Interviewer: The target is the oxalurate catabolism protein HpxZ from Pseudomonadota: MQINDAEIVAEVRAAFDGYEIALCANDLAMLRELFWASPLTLRYGPRENLYGADAIHAFRAGRPAIQRPRDLLRVIISTFGRDAATANAEFMMPGDARLGRQSQTWIRTPNGWRIVAAHVSYEEP

The starting minibinder is: SELEEVEREVAELRVSLKFLGKLLGKDFKEYLRKISDPSVSEEEREALTIQMAIKIGMLRKLYRDYEEALREREEILRRLRRSSGRS

Predicted starting complex, target first:
Amino acid sequence: MQINDAEIVAEVRAAFDGYEIALCANDLAMLRELFWASPLTLRYGPRENLYGADAIHAFRAGRPAIQRPRDLLRVIISTFGRDAATANAEFMMPGDARLGRQSQTWIRTPNGWRIVAAHVSYEEP
Amino acid sequence: SELEEVEREVAELRVSLKFLGKLLGKDFKEYLRKISDPSVSEEEREALTIQMAIKIGMLRKLYRDYEEALREREEILRRLRRSSGRS
Repeated sequence: MQINDAEIVAEVRAAFDGYEIALCANDLAMLRELFWASPLTLRYGPRENLYGADAIHAFRAGRPAIQRPRDLLRVIISTFGRDAATANAEFMMPGDARLGRQSQTWIRTPNGWRIVAAHVSYEEP
Repeated sequence: SELEEVEREVAELRVSLKFLGKLLGKDFKEYLRKISDPSVSEEEREALTIQMAIKIGMLRKLYRDYEEALREREEILRRLRRSSGRS
């Protein structure tokens, strides 16, 4: 299993950048597309545990959109073979002094790269 | 190495820009179709316009990052040519 093949890393980074754009624009349709359409997909947020792609979508549909791009302080992509990856980011929201952290597991499907698991947390001050 | 890191950055940005450019191109065509449709509300037109503007702005930033990476690469290559030509 090749780790961090440069072409695969670039593919996953492009998918991650697509996620970032969709998130900041609050493009709910694109966000739904980027998450694996499965009851096994999950997202652990700062105050919620969401099980299934439908629950994740419903949560985002009920939440205020991010109005400005957040500050990405660090983005680390790791790939394991050609079909599995993690994307980890540190970020700051406008007006928030807390460091945000985001971990995502990405899997290549026949339709492209999809998030199968996500975790978002903030450091306590 | 410094050159290896910047070459990786250039390659990644190129892939991202190509992928996102194609994706946003499709989004823009759909946007134009919707804002010209009389059945679409003014509220929805405004929301779609704001959404597209954010996407375009973020793509512009990514392109600026790419241009900066290209300049950085050229500077590194220039330094390496000077060093190798001083034997």

Designer: All structures and binding changes here are computed predictions, not measurements.

Interviewer: Does swapping the binder's V to L at position 15, Q to E at 51 and I to M at 54 beat the starting design?

Designer: No, predicted binding is far worse, and the variant cannot be placed reliably. Originally V15 touches the target's A10, I54 meets its C24 and A25, and Q51 hydrogen-bonds to its N26 backbone. A glutamate at 51 might repel the target's nearby D27, but no swap is isolated.

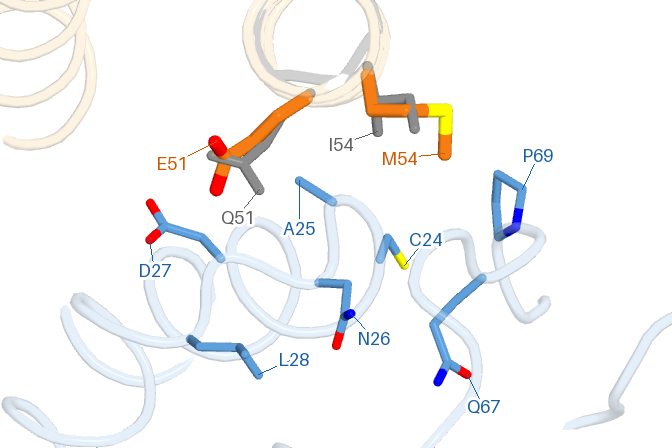
The swaps at 51 and 54 near target C24 to D27, with old side chains gray, new ones orange and target residues blue. The close-ups each come from a single predicted structure, whose polar contacts are dashed; the text goes by what most predictions agree on, which may be fewer bonds.

Interviewer: What happens with I to Q at 54, K to N at 55 and M to W at 58?

Designer: Predicted binding drops sharply, with no dependable pose. Asparagine cannot keep K55's salt bridge to target D27, and tryptophan may crowd the spot where M58 meets target E20, I21 and C24.

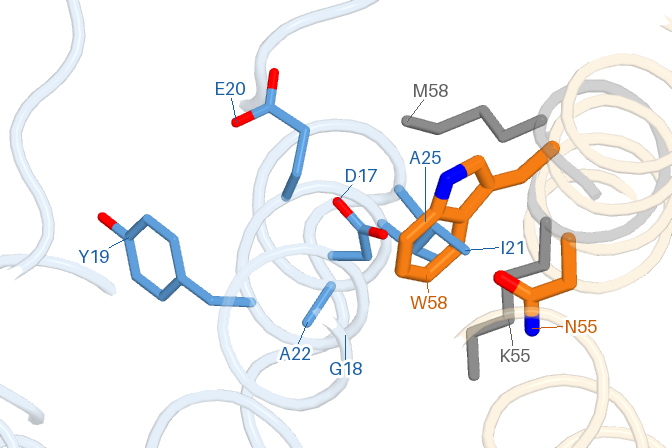
The swaps at 55 and 58, laid onto the earlier pose, by target E20, I21 and A25.

Interviewer: What would you expect from F to A at 19?

Designer: Much weaker binding. The ring rests against target A14, which alanine hardly reaches, and binder E12 loses target A10 too. This first-helix position seems to need some bulk.

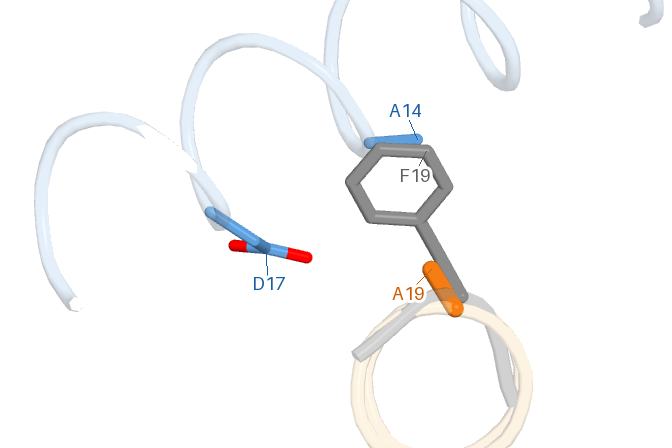
F to A at 19 by target A14 and D17, with the old binder laid onto the new pose.

Interviewer: Do L to F at 20, Q to R at 51 and M to L at 58 outperform the running best?

Designer: No, they fall far short in the prediction, and the placement is uncertain. L20 lies against target D17 and I21, where a ring might not fit, but either second-helix swap could also be responsible.

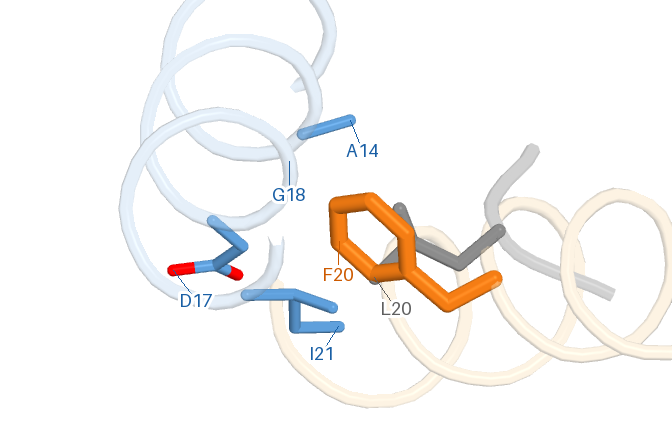
L to F at 20 beside target A14, D17, G18 and I21.

Interviewer: Suppose we swap F to Y at 19, Q to F at 51 and K to E at 55.

Designer: Modelled binding falls steeply, without a trustworthy pose. Glutamate replaces the attraction to target D27 with a like charge, and phenylalanine at 51 has no side-chain hydrogen bond to offer. Both plausibly hurt.

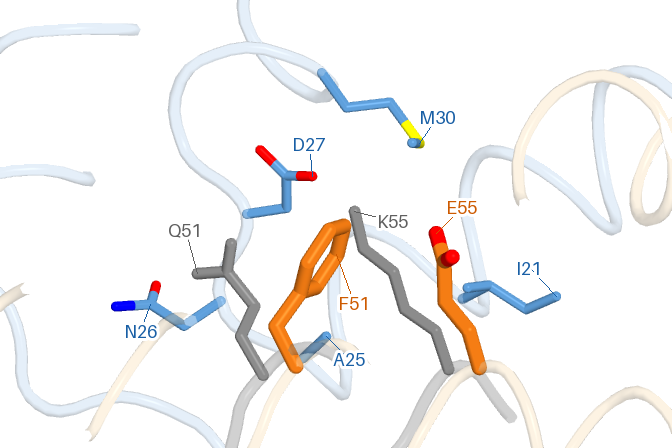
The swaps at 51 and 55, laid onto the earlier pose, near target A25, N26 and D27.

Interviewer: What should S to I at 16 do?

Designer: Probably weaken binding greatly. Isoleucine keeps target A14 and reaches R13, but gives up serine's hydrogen bond to target D17, while binder E12 leaves target A10. I infer that a small polar residue fits better here.

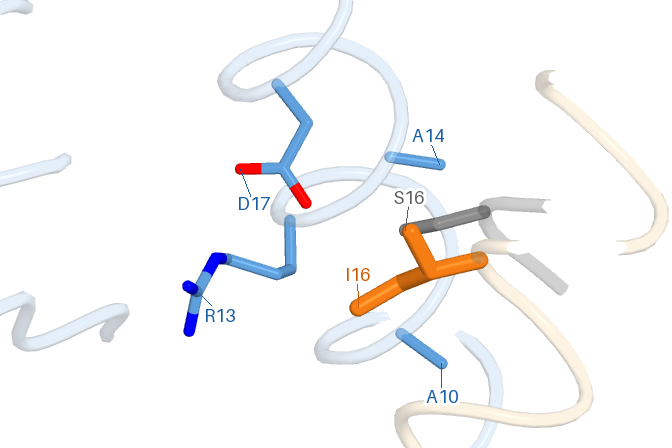
S to I at 16 among target A10, R13, A14 and D17.

Interviewer: Is the variant with V to I at 15, S to D at 16 and L to A at 62 an improvement?

Designer: No, it is predicted to be far worse and has no reliable placement. Aspartate at 16 would face the target's acidic D17, which binder L62 only grazes. Repulsion is one possible cause.

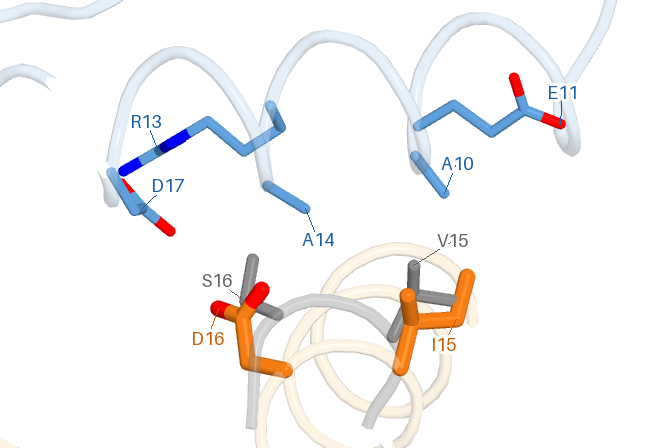
The swaps at 15 and 16, laid onto the earlier pose, near target A10, A14 and D17.

Interviewer: What happens with E to Y at 12, L to I at 20 and K to S at 55?

Designer: Computed binding decreases heavily, and the pose is doubtful. The original residues touch target A10, D17 and I21, among others. Serine also removes the salt bridge at 55, though its share of the loss is unknown.

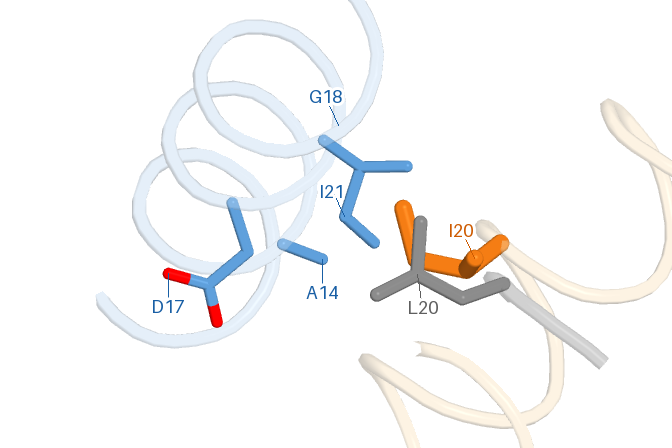
L to I at 20 beside target D17 and I21.

Interviewer: What do you expect from E to Q at 12, I to A at 50 and R to E at 73?

Designer: Stronger predicted binding, making this the running best. The pose shifts, and Q12 meets target A6 and V9 instead of A10. Binder F19 gains target A10 and E11, and L59 gains I21, although S16 loses its hydrogen bond and L20 loses its packing. Positions 50 and 73 have no steady target contact before or after, but that doesn't prove Q12 is responsible.

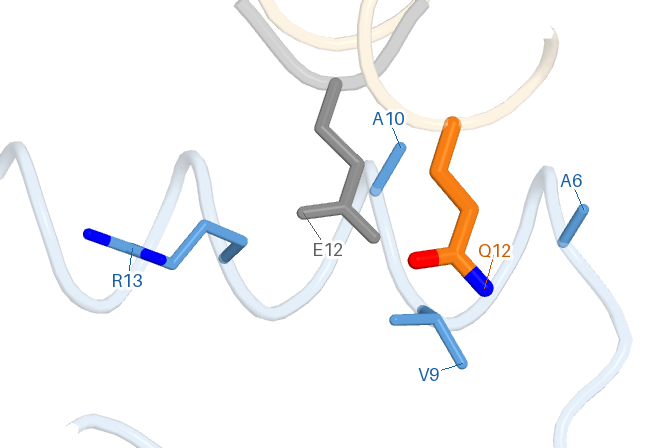
E to Q at 12 near target A6, V9, A10 and R13.

Interviewer: Does K to I at 55 outperform that?

Designer: No, it underperforms badly in the prediction. Isoleucine still touches target I21 and A25 but loses D27 and the salt bridge. Since this swap comes alone, it suggests that hydrophobic contact cannot replace lysine's charge pairing.

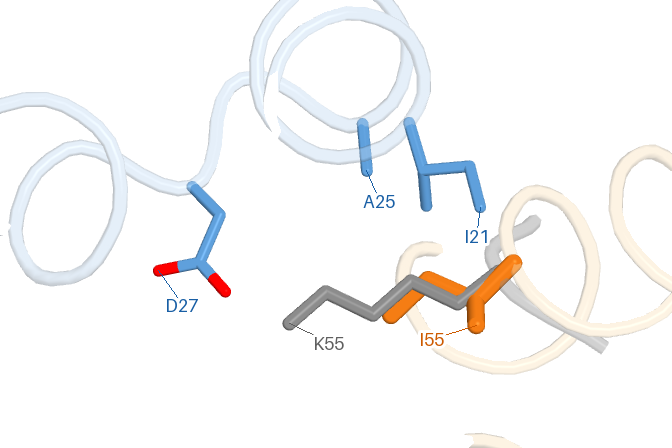
K to I at 55 beside target I21, A25 and D27.

Interviewer: And if we swap F to L at 19?

Designer: Predicted binding increases, so this becomes the running best. Leucine keeps target A10, E11 and A14, suggesting that hydrophobic bulk suffices without a ring. Binder Q12 gains target A10, while Q51 loses its bond to the target's N26 backbone. These contacts don't clearly explain the gain.

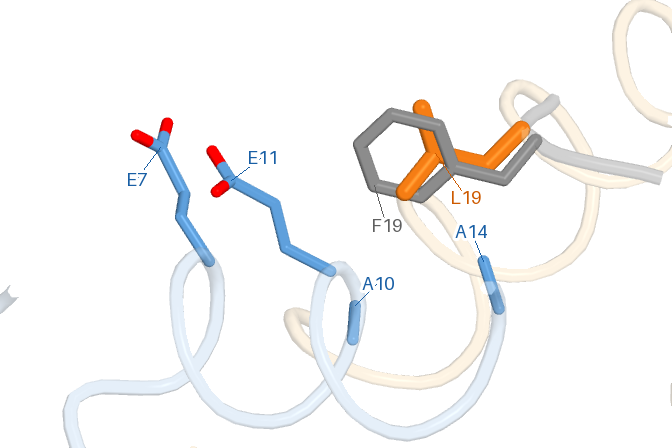
F to L at 19 near target E7, A10, E11 and A14.

Interviewer: What would the binder's D to N at 27, I to A at 54 and L to Q at 62 do?

Designer: Probably weaken binding a great deal, and the pose is unreliable. Binder D27 lies near the target's own D27, so neutralizing it could help. Shortening I54 against target C24 and A25, or changing L62 against target D17, may outweigh that.

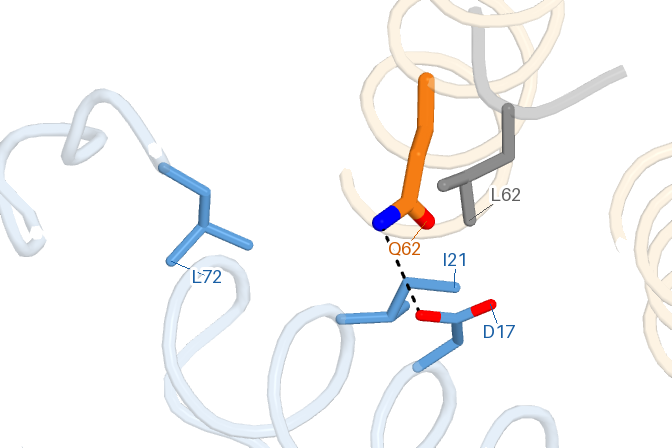
L to Q at 62 near target D17, I21 and L72.

Interviewer: Do L to A at 23, L to N at 24 and D to K at 27 beat the running best?

Designer: No, the prediction is far worse. Position 23 loses target D17 and G18, position 24 loses its faint touch on I21, and the new lysine only brushes target D27. The pose shifts, with binder E9 and Q12 engaging target R13, but Q12 and L19 leave A10. The lost packing may outweigh those gains.

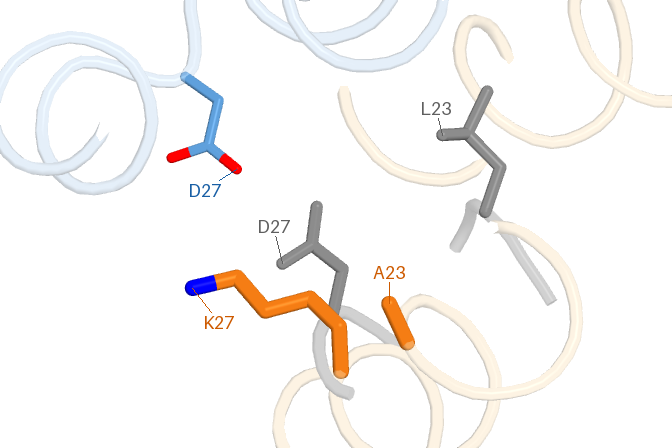
The swaps at 23 and 27 with target D27, the old binder laid onto the new pose.

Interviewer: What happens with R to F at 8, K to L at 55 and Y to H at 66?

Designer: Modelled binding plunges, leaving no credible pose. R8 has little target contact, but Y66 hydrogen-bonds to target R13 and D17, which the shorter histidine may not reach. The salt bridge at 55 goes too.

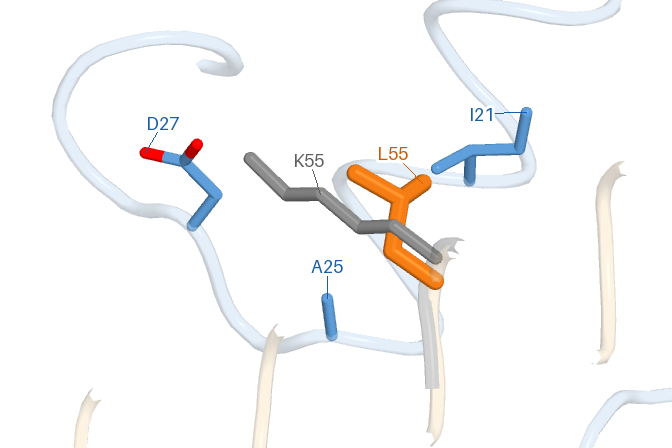
K to L at 55, laid onto the earlier pose, by target I21, A25 and D27.

Interviewer: What would you expect of Q to H at 51, K to R at 55 and M to P at 58?

Designer: Far weaker binding, with an uncertain pose. Arginine keeps the charge, but proline may disrupt the second helix where M58 meets target I21, C24 and P69. So arginine cannot be judged separately.

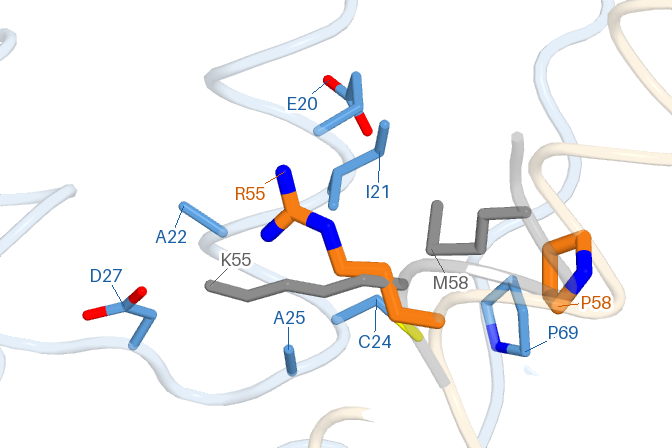
The swaps at 55 and 58, laid onto the earlier pose, near target I21, C24, D27 and P69.

Interviewer: Do L to F at 19, L to N at 20 and I to Q at 54 outperform the running best?

Designer: Yes, in the prediction, and all three carry forward. Where L20 skimmed target D17, N20 hydrogen-bonds to the target's A14 and G18 backbone and touches I21. Q54 keeps target C24 and A25 and adds Q67, while F19 retains only A14. As the pose shifts, binder E9 and Q12 bond with target R13. The polar contacts may drive the gain, though no swap is isolated.

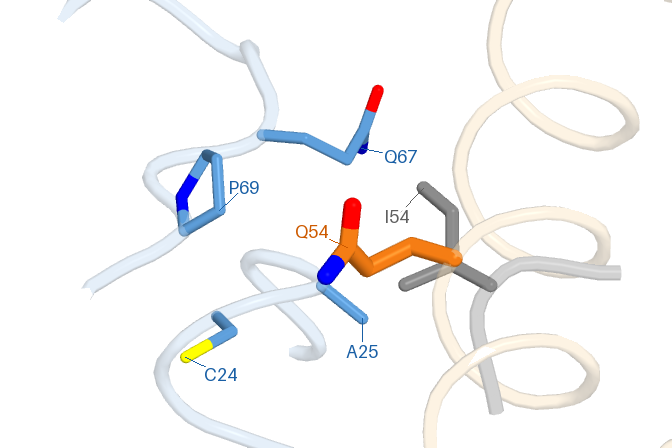
I to Q at 54 near target C24, A25, Q67 and P69.

Interviewer: Suppose we swap A to T at 50, Q to S at 51 and K to W at 55.

Designer: Predicted binding decreases sharply. T50 makes no steady contact, and S51 keeps only its bond to the target's A25 backbone. W55 hydrogen-bonds to target D27 but cannot form a salt bridge. Binder Q54 also loses target C24 and Q67, suggesting the whole patch loosens.

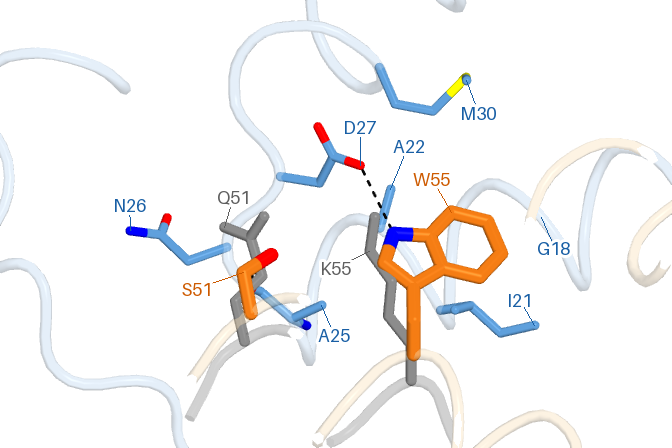
The swaps at 51 and 55 near target I21, A25, N26 and D27.

Interviewer: Which design is best overall?

Designer: The one with Q12, N20, A50, Q54 and E73, and F19 restored. Its predicted binding is far better than the start's, with a confidently modelled interface: SELEEVEREVAQLRVSLKFNGKLLGKDFKEYLRKISDPSVSEEEREALTAQMAQKIGMLRKLYRDYEEALREEEEILRRLRRSSGRS

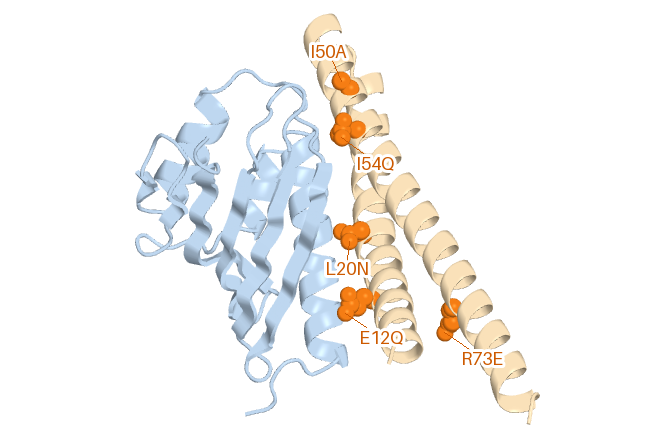
The final complex, target pale blue and binder pale orange, with side chains that differ from the start as orange spheres.

Interviewer: What does this target want from a binder?

Designer: On the first helix, the predictions favor valine at 15 against target A10, a small polar residue at 16 by target D17, and leucine or phenylalanine at 19 over target A14. The best design adds polar partners for target R13 at 9 and 12, and a backbone-binding asparagine at 20.

On the second helix, they favor lysine at 55 paired with target D27, flanked by Q51 bonding to the target's backbone and by Q54 and M58 covering target C24, though support for those three comes only from combined swaps. Avoid alanine at 19, isoleucine at 16, and giving up the positive charge at 55.